User: The target is an Asp23/Gls24 family envelope stress response protein from Actinomycetes, and the binder is an 80-residue minibinder.

Target: MTITAASAVLIRERVLSVDGVADLHAGTFGEIATHLPGRRVNGVRVGRSGVEIHVVTYLDVDVAGVARNVRAAAVSAAPGAIGYTVVVEDVVARQDFRVAVADSGRGTFTETSQS

Starting design: SEEELERLKKEAQNKAAILMKGYNKLAKEAQEAMAKGPGVLSKKEIKEIAETLAQLVREYTFYENEIIRIEQELEEIAAQ

How does this design sit on the target?

Model: It uses two helices. On helix 1, Y23 lies against target V63 and V91, Q31 meets target L59 and D60 and hydrogen bonds to the L59 backbone, and M34 reaches target A93. On helix 2, L53, V57, Y60 and T61 cover a hydrophobic patch formed by target L59, V63, A64, V88 and V91, while A54 rests on target D90. Binder R58 and N65 hydrogen bond to the target backbone at E89 and V86, respectively.

All structures and binding effects here are model predictions, so experiments might show something different.

User: Taking that design as the reference, can you tell me if V57K with N65T makes it a weaker binder?

Model: Yes, a far weaker one, by prediction. In the reference, binder V57 sits against target V63 and V88, and binder N65 bonds to the backbone of target V86. The variant cannot be placed reliably. Burying a charge among valines and shortening a hydrogen-bonding side chain could both hurt.

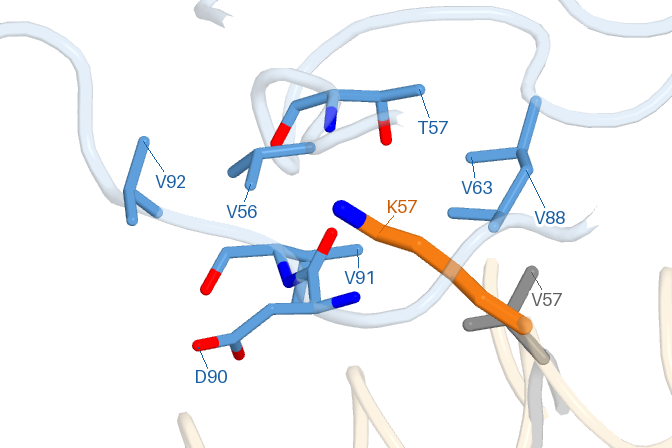
V57K is overlaid on the reference pose near target V63, V88 and V91, with the old side chain gray, the new one orange and target residues blue. Dashes in these pictures mark polar contacts in a single prediction; the text follows the consensus of the predictions, so the two can differ.

User: Weaker or stronger: the binder with A27M and N65V?

Model: Much weaker, the prediction says. Binder A27 originally just grazes target L59, and where methionine would go is uncertain because no dependable pose emerges. A valine side chain cannot make N65's hydrogen bond to target V86, which may account for part of the loss.

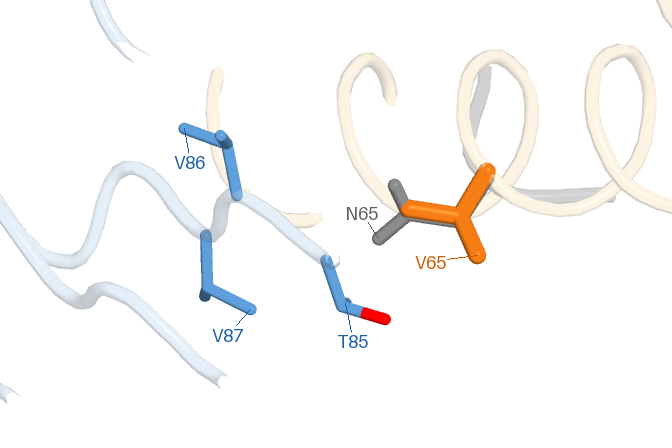
N65V is laid onto the reference pose beside target T85, V86 and V87.

User: Estimate whether T61S with I68T improves, impairs or maintains binding.

Model: It is expected to impair binding. Binder T61 rests on target V88, and binder I68 brushes target R71. Both mutations remove nonpolar surface, a plausible cost, but the variant's placement is too uncertain to show which matters.

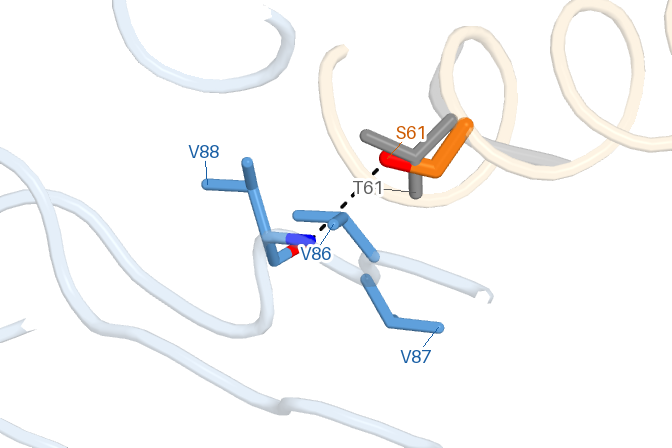
T61S is shown with target V86, V87 and V88.

User: Is the variant with Y23F and A27S a weaker or stronger partner for the target?

Model: Weaker, it appears from the model. Binder Y23, which lies against target V63 and V91, loses its hydroxyl, while position 27 gains one near target L59. With no trustworthy pose and both changes made together, neither can be singled out.

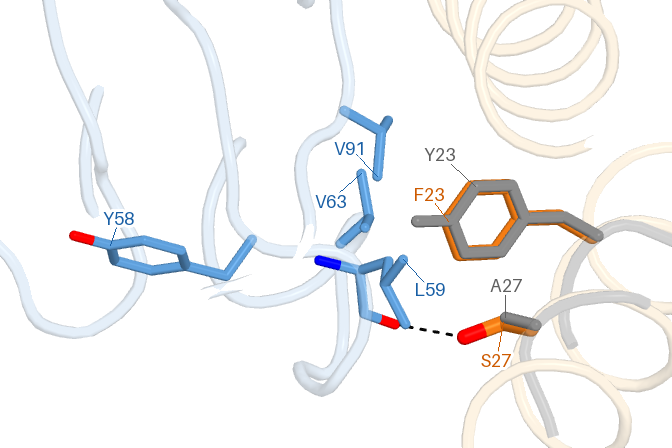
Y23F and A27S are shown with target Y58, L59, V63 and V91.

User: Is binding impaired by R58M with I68G?

Model: Yes, predicted binding is impaired. Binder R58 originally lies along target E89 and bonds to its backbone, while binder I68 lightly touches target R71. The new contacts are unresolved, but methionine lacks arginine's hydrogen bond donors and glycine tends to loosen helices, so either may contribute.

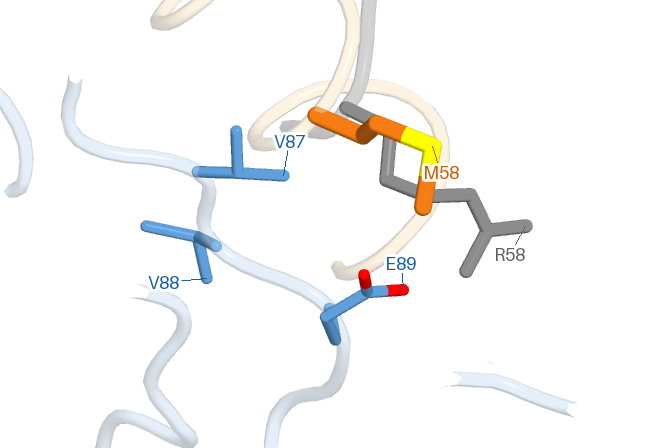
R58M appears beside target V87, V88 and E89.

User: Might I68V alone make this a weaker binder?

Model: Yes, it is predicted to be weaker. Removing a single carbon leaves the binder without a reliable placement. The faint original contact between binder I68 and target R71 does not readily explain this.

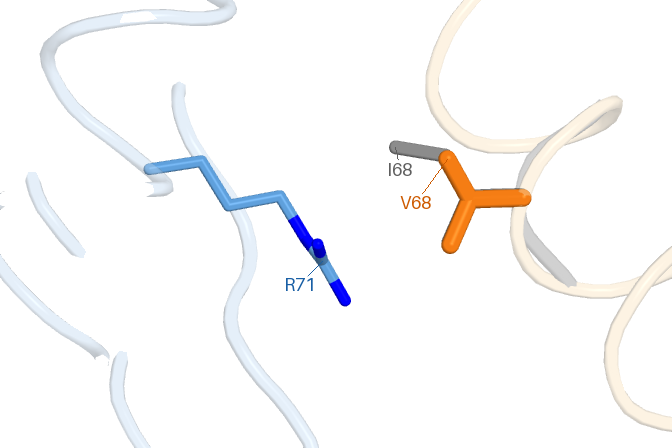
I68V is overlaid on the reference pose next to target R71.

User: Weaker or stronger with V57I?

Model: Weaker, as modelled. Isoleucine keeps the hydrophobic character that should suit target V63 and V88, yet no clear binding arrangement emerges. One reading is that binder position 57 has no room for extra bulk.

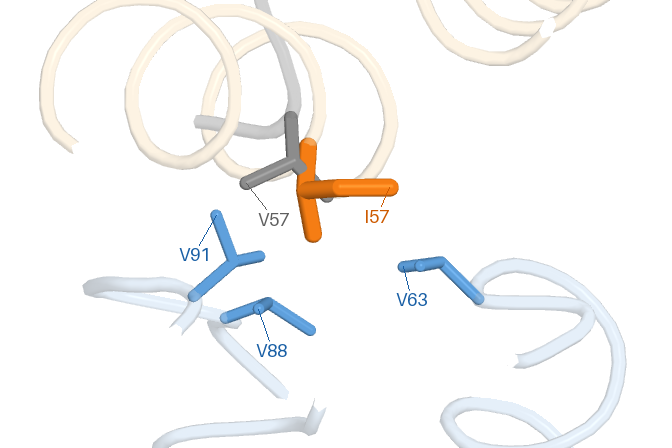
V57I is laid onto the reference pose among target V63, V88 and V91.

User: What is your estimate for F62Y with E64D: improved, impaired or maintained binding?

Model: Likely improved, according to the prediction, so this variant becomes the reference. Binder position 62 has no consistent target contact with either ring. Binder E64 has none either, whereas the shorter D64 just reaches target R71. Charge attraction may help, though such a light contact is a thin explanation and the mutations are not separated.

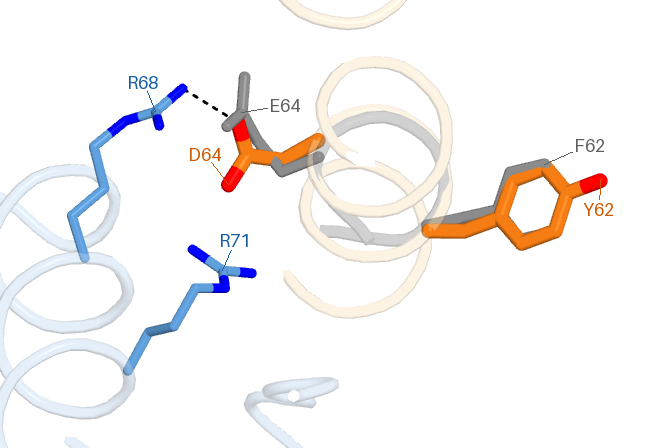
E64D and F62Y are shown with target R68 and R71.

User: Does adding V57A give a weaker or stronger partner?

Model: A far stronger one in the model, and it is the new reference. Binder A57 keeps valine's contact with target V88 but gives up V63. Elsewhere, binder M20 now meets target V63, binder Y23 hydrogen bonds to the target L59 backbone, and binder M34 settles against L59 as Q31 loses its packing there.

The smaller side chain probably lets the helices seat better. That would fit the poor results with isoleucine and lysine at this position.

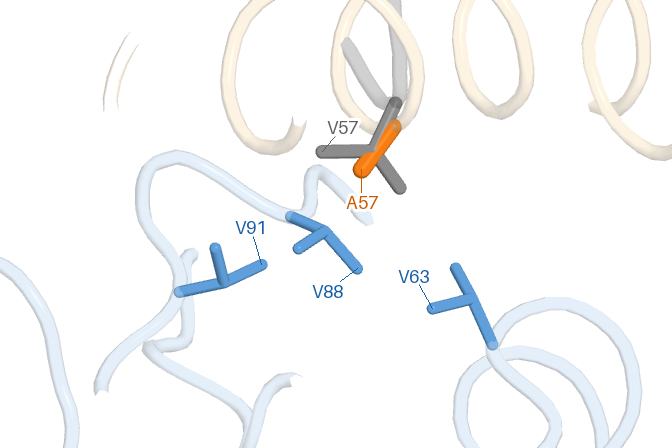
V57A is shown among target V63, V88 and V91.

User: Is binding impaired by N65E?

Model: Yes, the computed loss is large. Like asparagine, the glutamate touches target T85 and bonds to the V86 backbone. However, hydrogen bonds disappear elsewhere, from binder Y23 and T61 to the backbones of target L59 and V88. A negative charge may sit poorly along this strand and disturb the wider fit, even though the local contacts look intact.

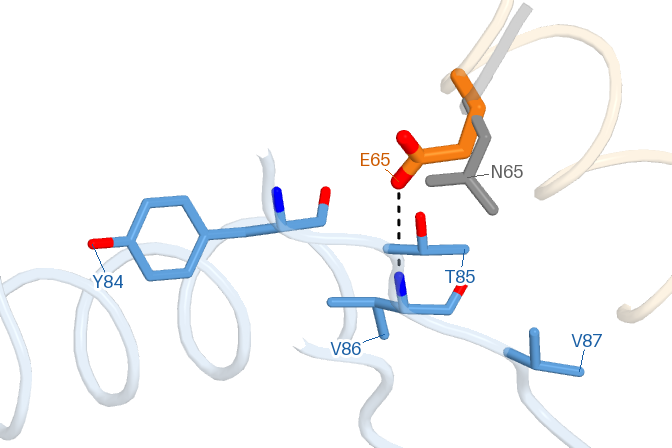
N65E appears beside target Y84, T85, V86 and V87.

User: I wonder whether Y23P with Q72M makes a weaker binder.

Model: Yes, much weaker by prediction. Proline loses Y23's bond to target L59 and its packing against target V63 and V91, and binder M20 also leaves V63. Binder Q72 skims target R71 and I82, while methionine skims only I82. New contacts, including a salt bridge from binder D64 to target R71, do not compensate. Replacing an interface ring with a helix-breaking residue seems the likelier cause, though it is not isolated.

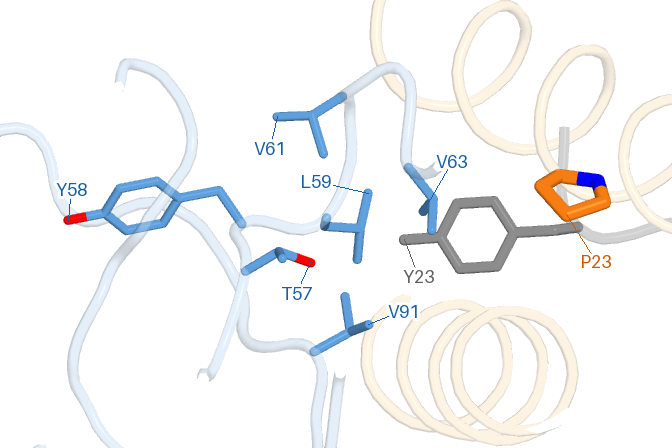
Y23P is shown with target residues including L59, V63 and V91.

User: Weaker or stronger: the binder with A54K?

Model: Weaker is the prediction. Lysine rests against target D90 as alanine does, but forms no salt bridge despite the opposite charges. Binder M34 also loses target L59, so the longer side chain may disturb the fit while adding little.

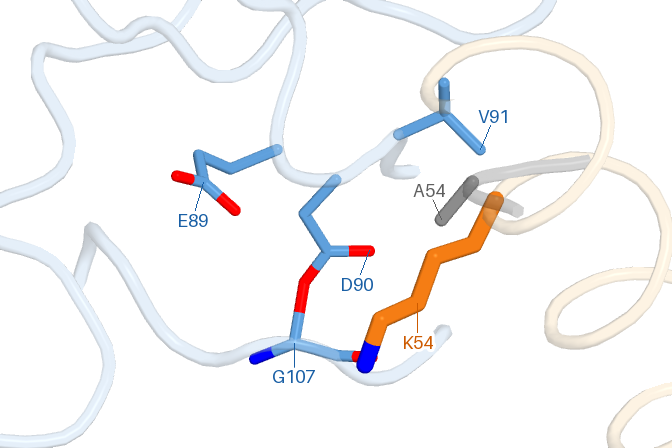
A54K appears near target E89, D90 and V91.

User: Estimate the effect of A27I with A57L on binding.

Model: They are expected to impair it severely. In the reference, binder A27 grazes target L59 and binder A57 sits on target V88. With both enlarged, there is no convincing pose. This agrees with crowding at position 57, although I27 could also be responsible.

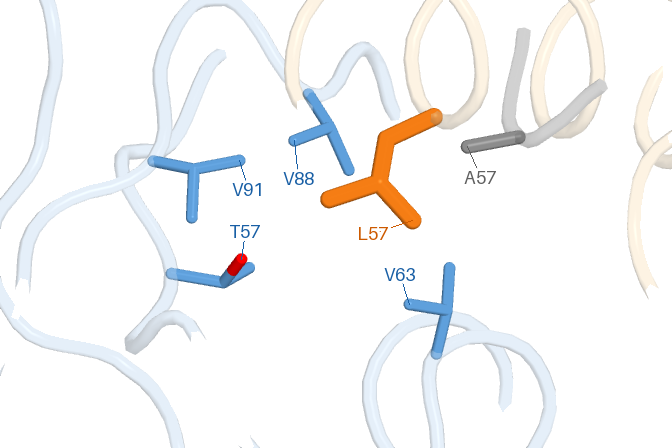
A57L is shown with target T57, V63, V88 and V91.

User: Is the variant with A27Y and A50E a weaker or stronger partner?

Model: Far weaker, it appears from the prediction. The two alanines only brush target L59 and V91, respectively. Binder Y27 now presses against target L59 and D60, while E50 skims target L59, V91 and A93. The binder shifts, and its Y23, Q31 and M34 lose their packing against target V91, D60 and L59, respectively. The ring may act as a wedge, and glutamate seems ill suited to its nonpolar neighbors.

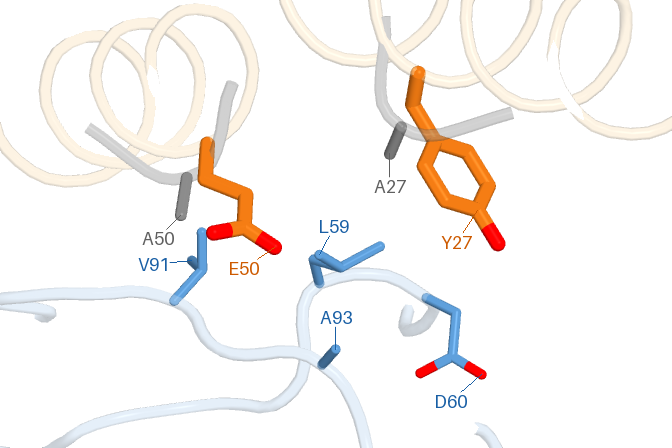
A50E and A27Y are shown with target L59, D60, V91 and A93.

User: Is binding impaired by M20R with L53K?

Model: Yes, it is impaired in the model. Binder R20 trades methionine's contact with target V63 for one with A64 and a salt bridge to target D62. Binder K53 keeps leucine's contacts with target L59 and V91 and adds a bond to the L59 backbone. Meanwhile, binder Y23 moves its hydrogen bond from target L59 to V61 and leaves V91, and binder Q31 leaves target D60. The new polar contacts may not repay the cost of stripping water from charges beside a hydrophobic patch.

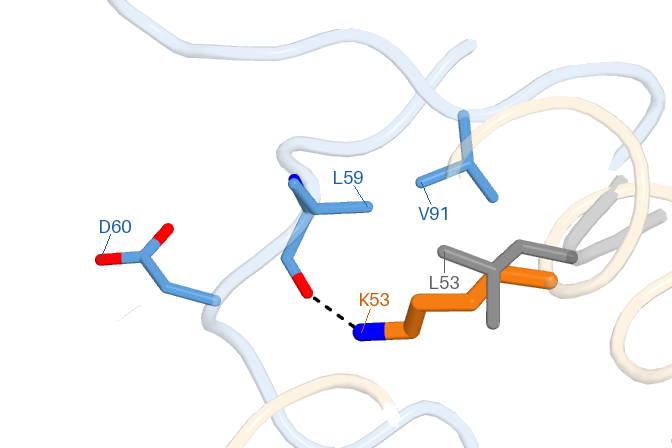
L53K appears beside target L59, D60 and V91.

User: Could you tell me if A27S with A50L makes the binder weaker?

Model: Not weaker; it is predicted to be stronger, in fact, and becomes the reference. Both alanines make only glancing contact. Now binder S27 hydrogen bonds to the target L59 backbone, and binder L50 covers target L59, V91 and V92. Binder Q31, A54 and A57 gain packing against target L59, V91 and V63, respectively, although binder Y23 gives up V91 and L53 gives up L59.

Leucine plausibly suits this nonpolar surface, and serine offers a hydrogen bond with little bulk. Neither earns sole credit, particularly as A27S also occurs in the unsuccessful pairing with Y23F.

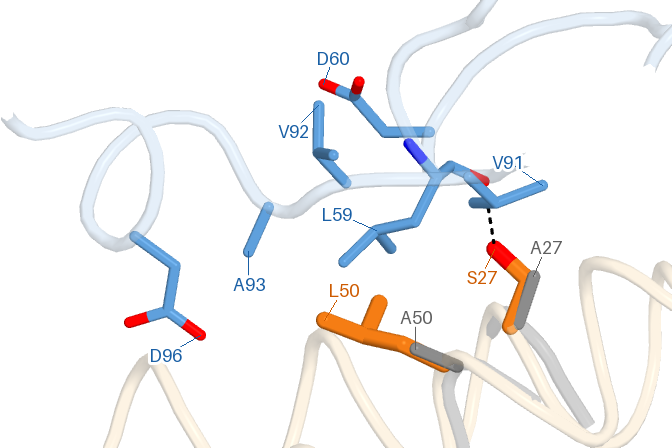
A50L and A27S are shown with target residues including L59, V91 and V92.

User: Weaker or stronger with Q31D and L53E?

Model: Much weaker, as computed. In the reference, binder Q31 lies against target L59 and D60, and binder L53 against target V91. The variant has no reliable placement. Aspartate may be repelled by target D60, and glutamate would bring a charge onto hydrophobic surface.

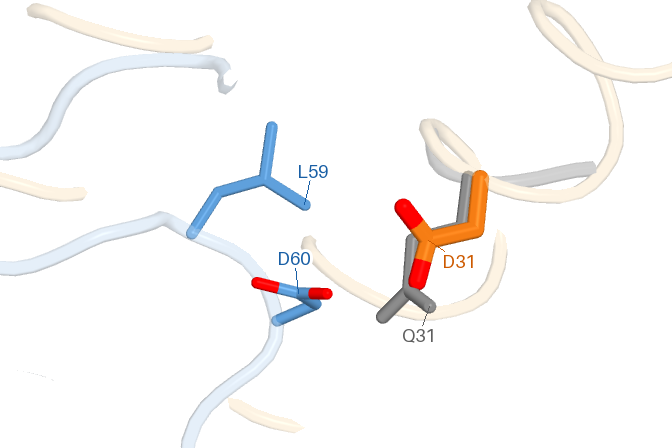
Q31D is overlaid on the reference pose beside target L59 and D60.

User: Which design is best overall?

Model: The one carrying A27S, A50L, V57A, F62Y and E64D. It is predicted to bind far better than the starting design, and its interface is modelled with confidence.

Final design: SEEELERLKKEAQNKAAILMKGYNKLSKEAQEAMAKGPGVLSKKEIKEILETLAQLAREYTYYDNEIIRIEQELEEIAAQ

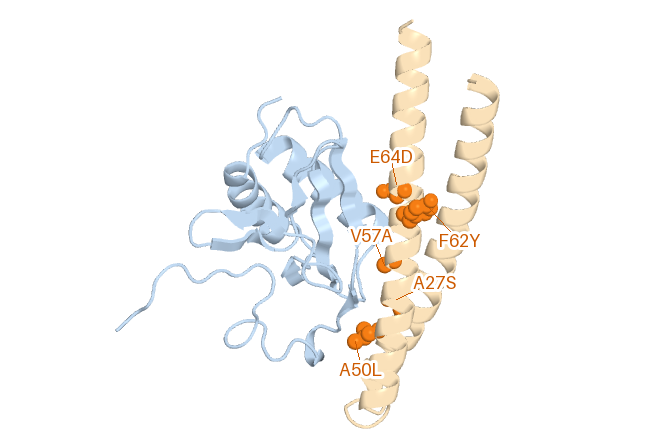
The whole final complex shows the target in pale blue and the binder in pale orange, with side chains that differ from the start as orange spheres.

User: What does this target want from a binder?

Model: The predictions favor close, largely nonpolar coverage of target L59, V63, V88 and V91, supplied by binder M20, Y23, M34, L50, L53, A54, A57 and Y60. The clearest lesson is to keep position 57 small, since alanine does far better than valine and isoleucine does worse.

Around that patch, they favor neutral hydrogen-bonding residues facing the target backbone: binder Y23 and S27 at target L59, T61 at target V88, and N65 at target V86. Charges fit at the margins, where binder R58 pairs with target E89 and binder D64 with target R71. That arginine also bonds to binder N65 and rests against binder I68, where isoleucine is preferred to valine.

The predictions argue against lysine at binder position 54 and glutamate at 65. On the less certain evidence of paired mutations, they also favor avoiding bulk at 27, proline at 23, an acid at 31, and charges at 20, 50, 53 or 57.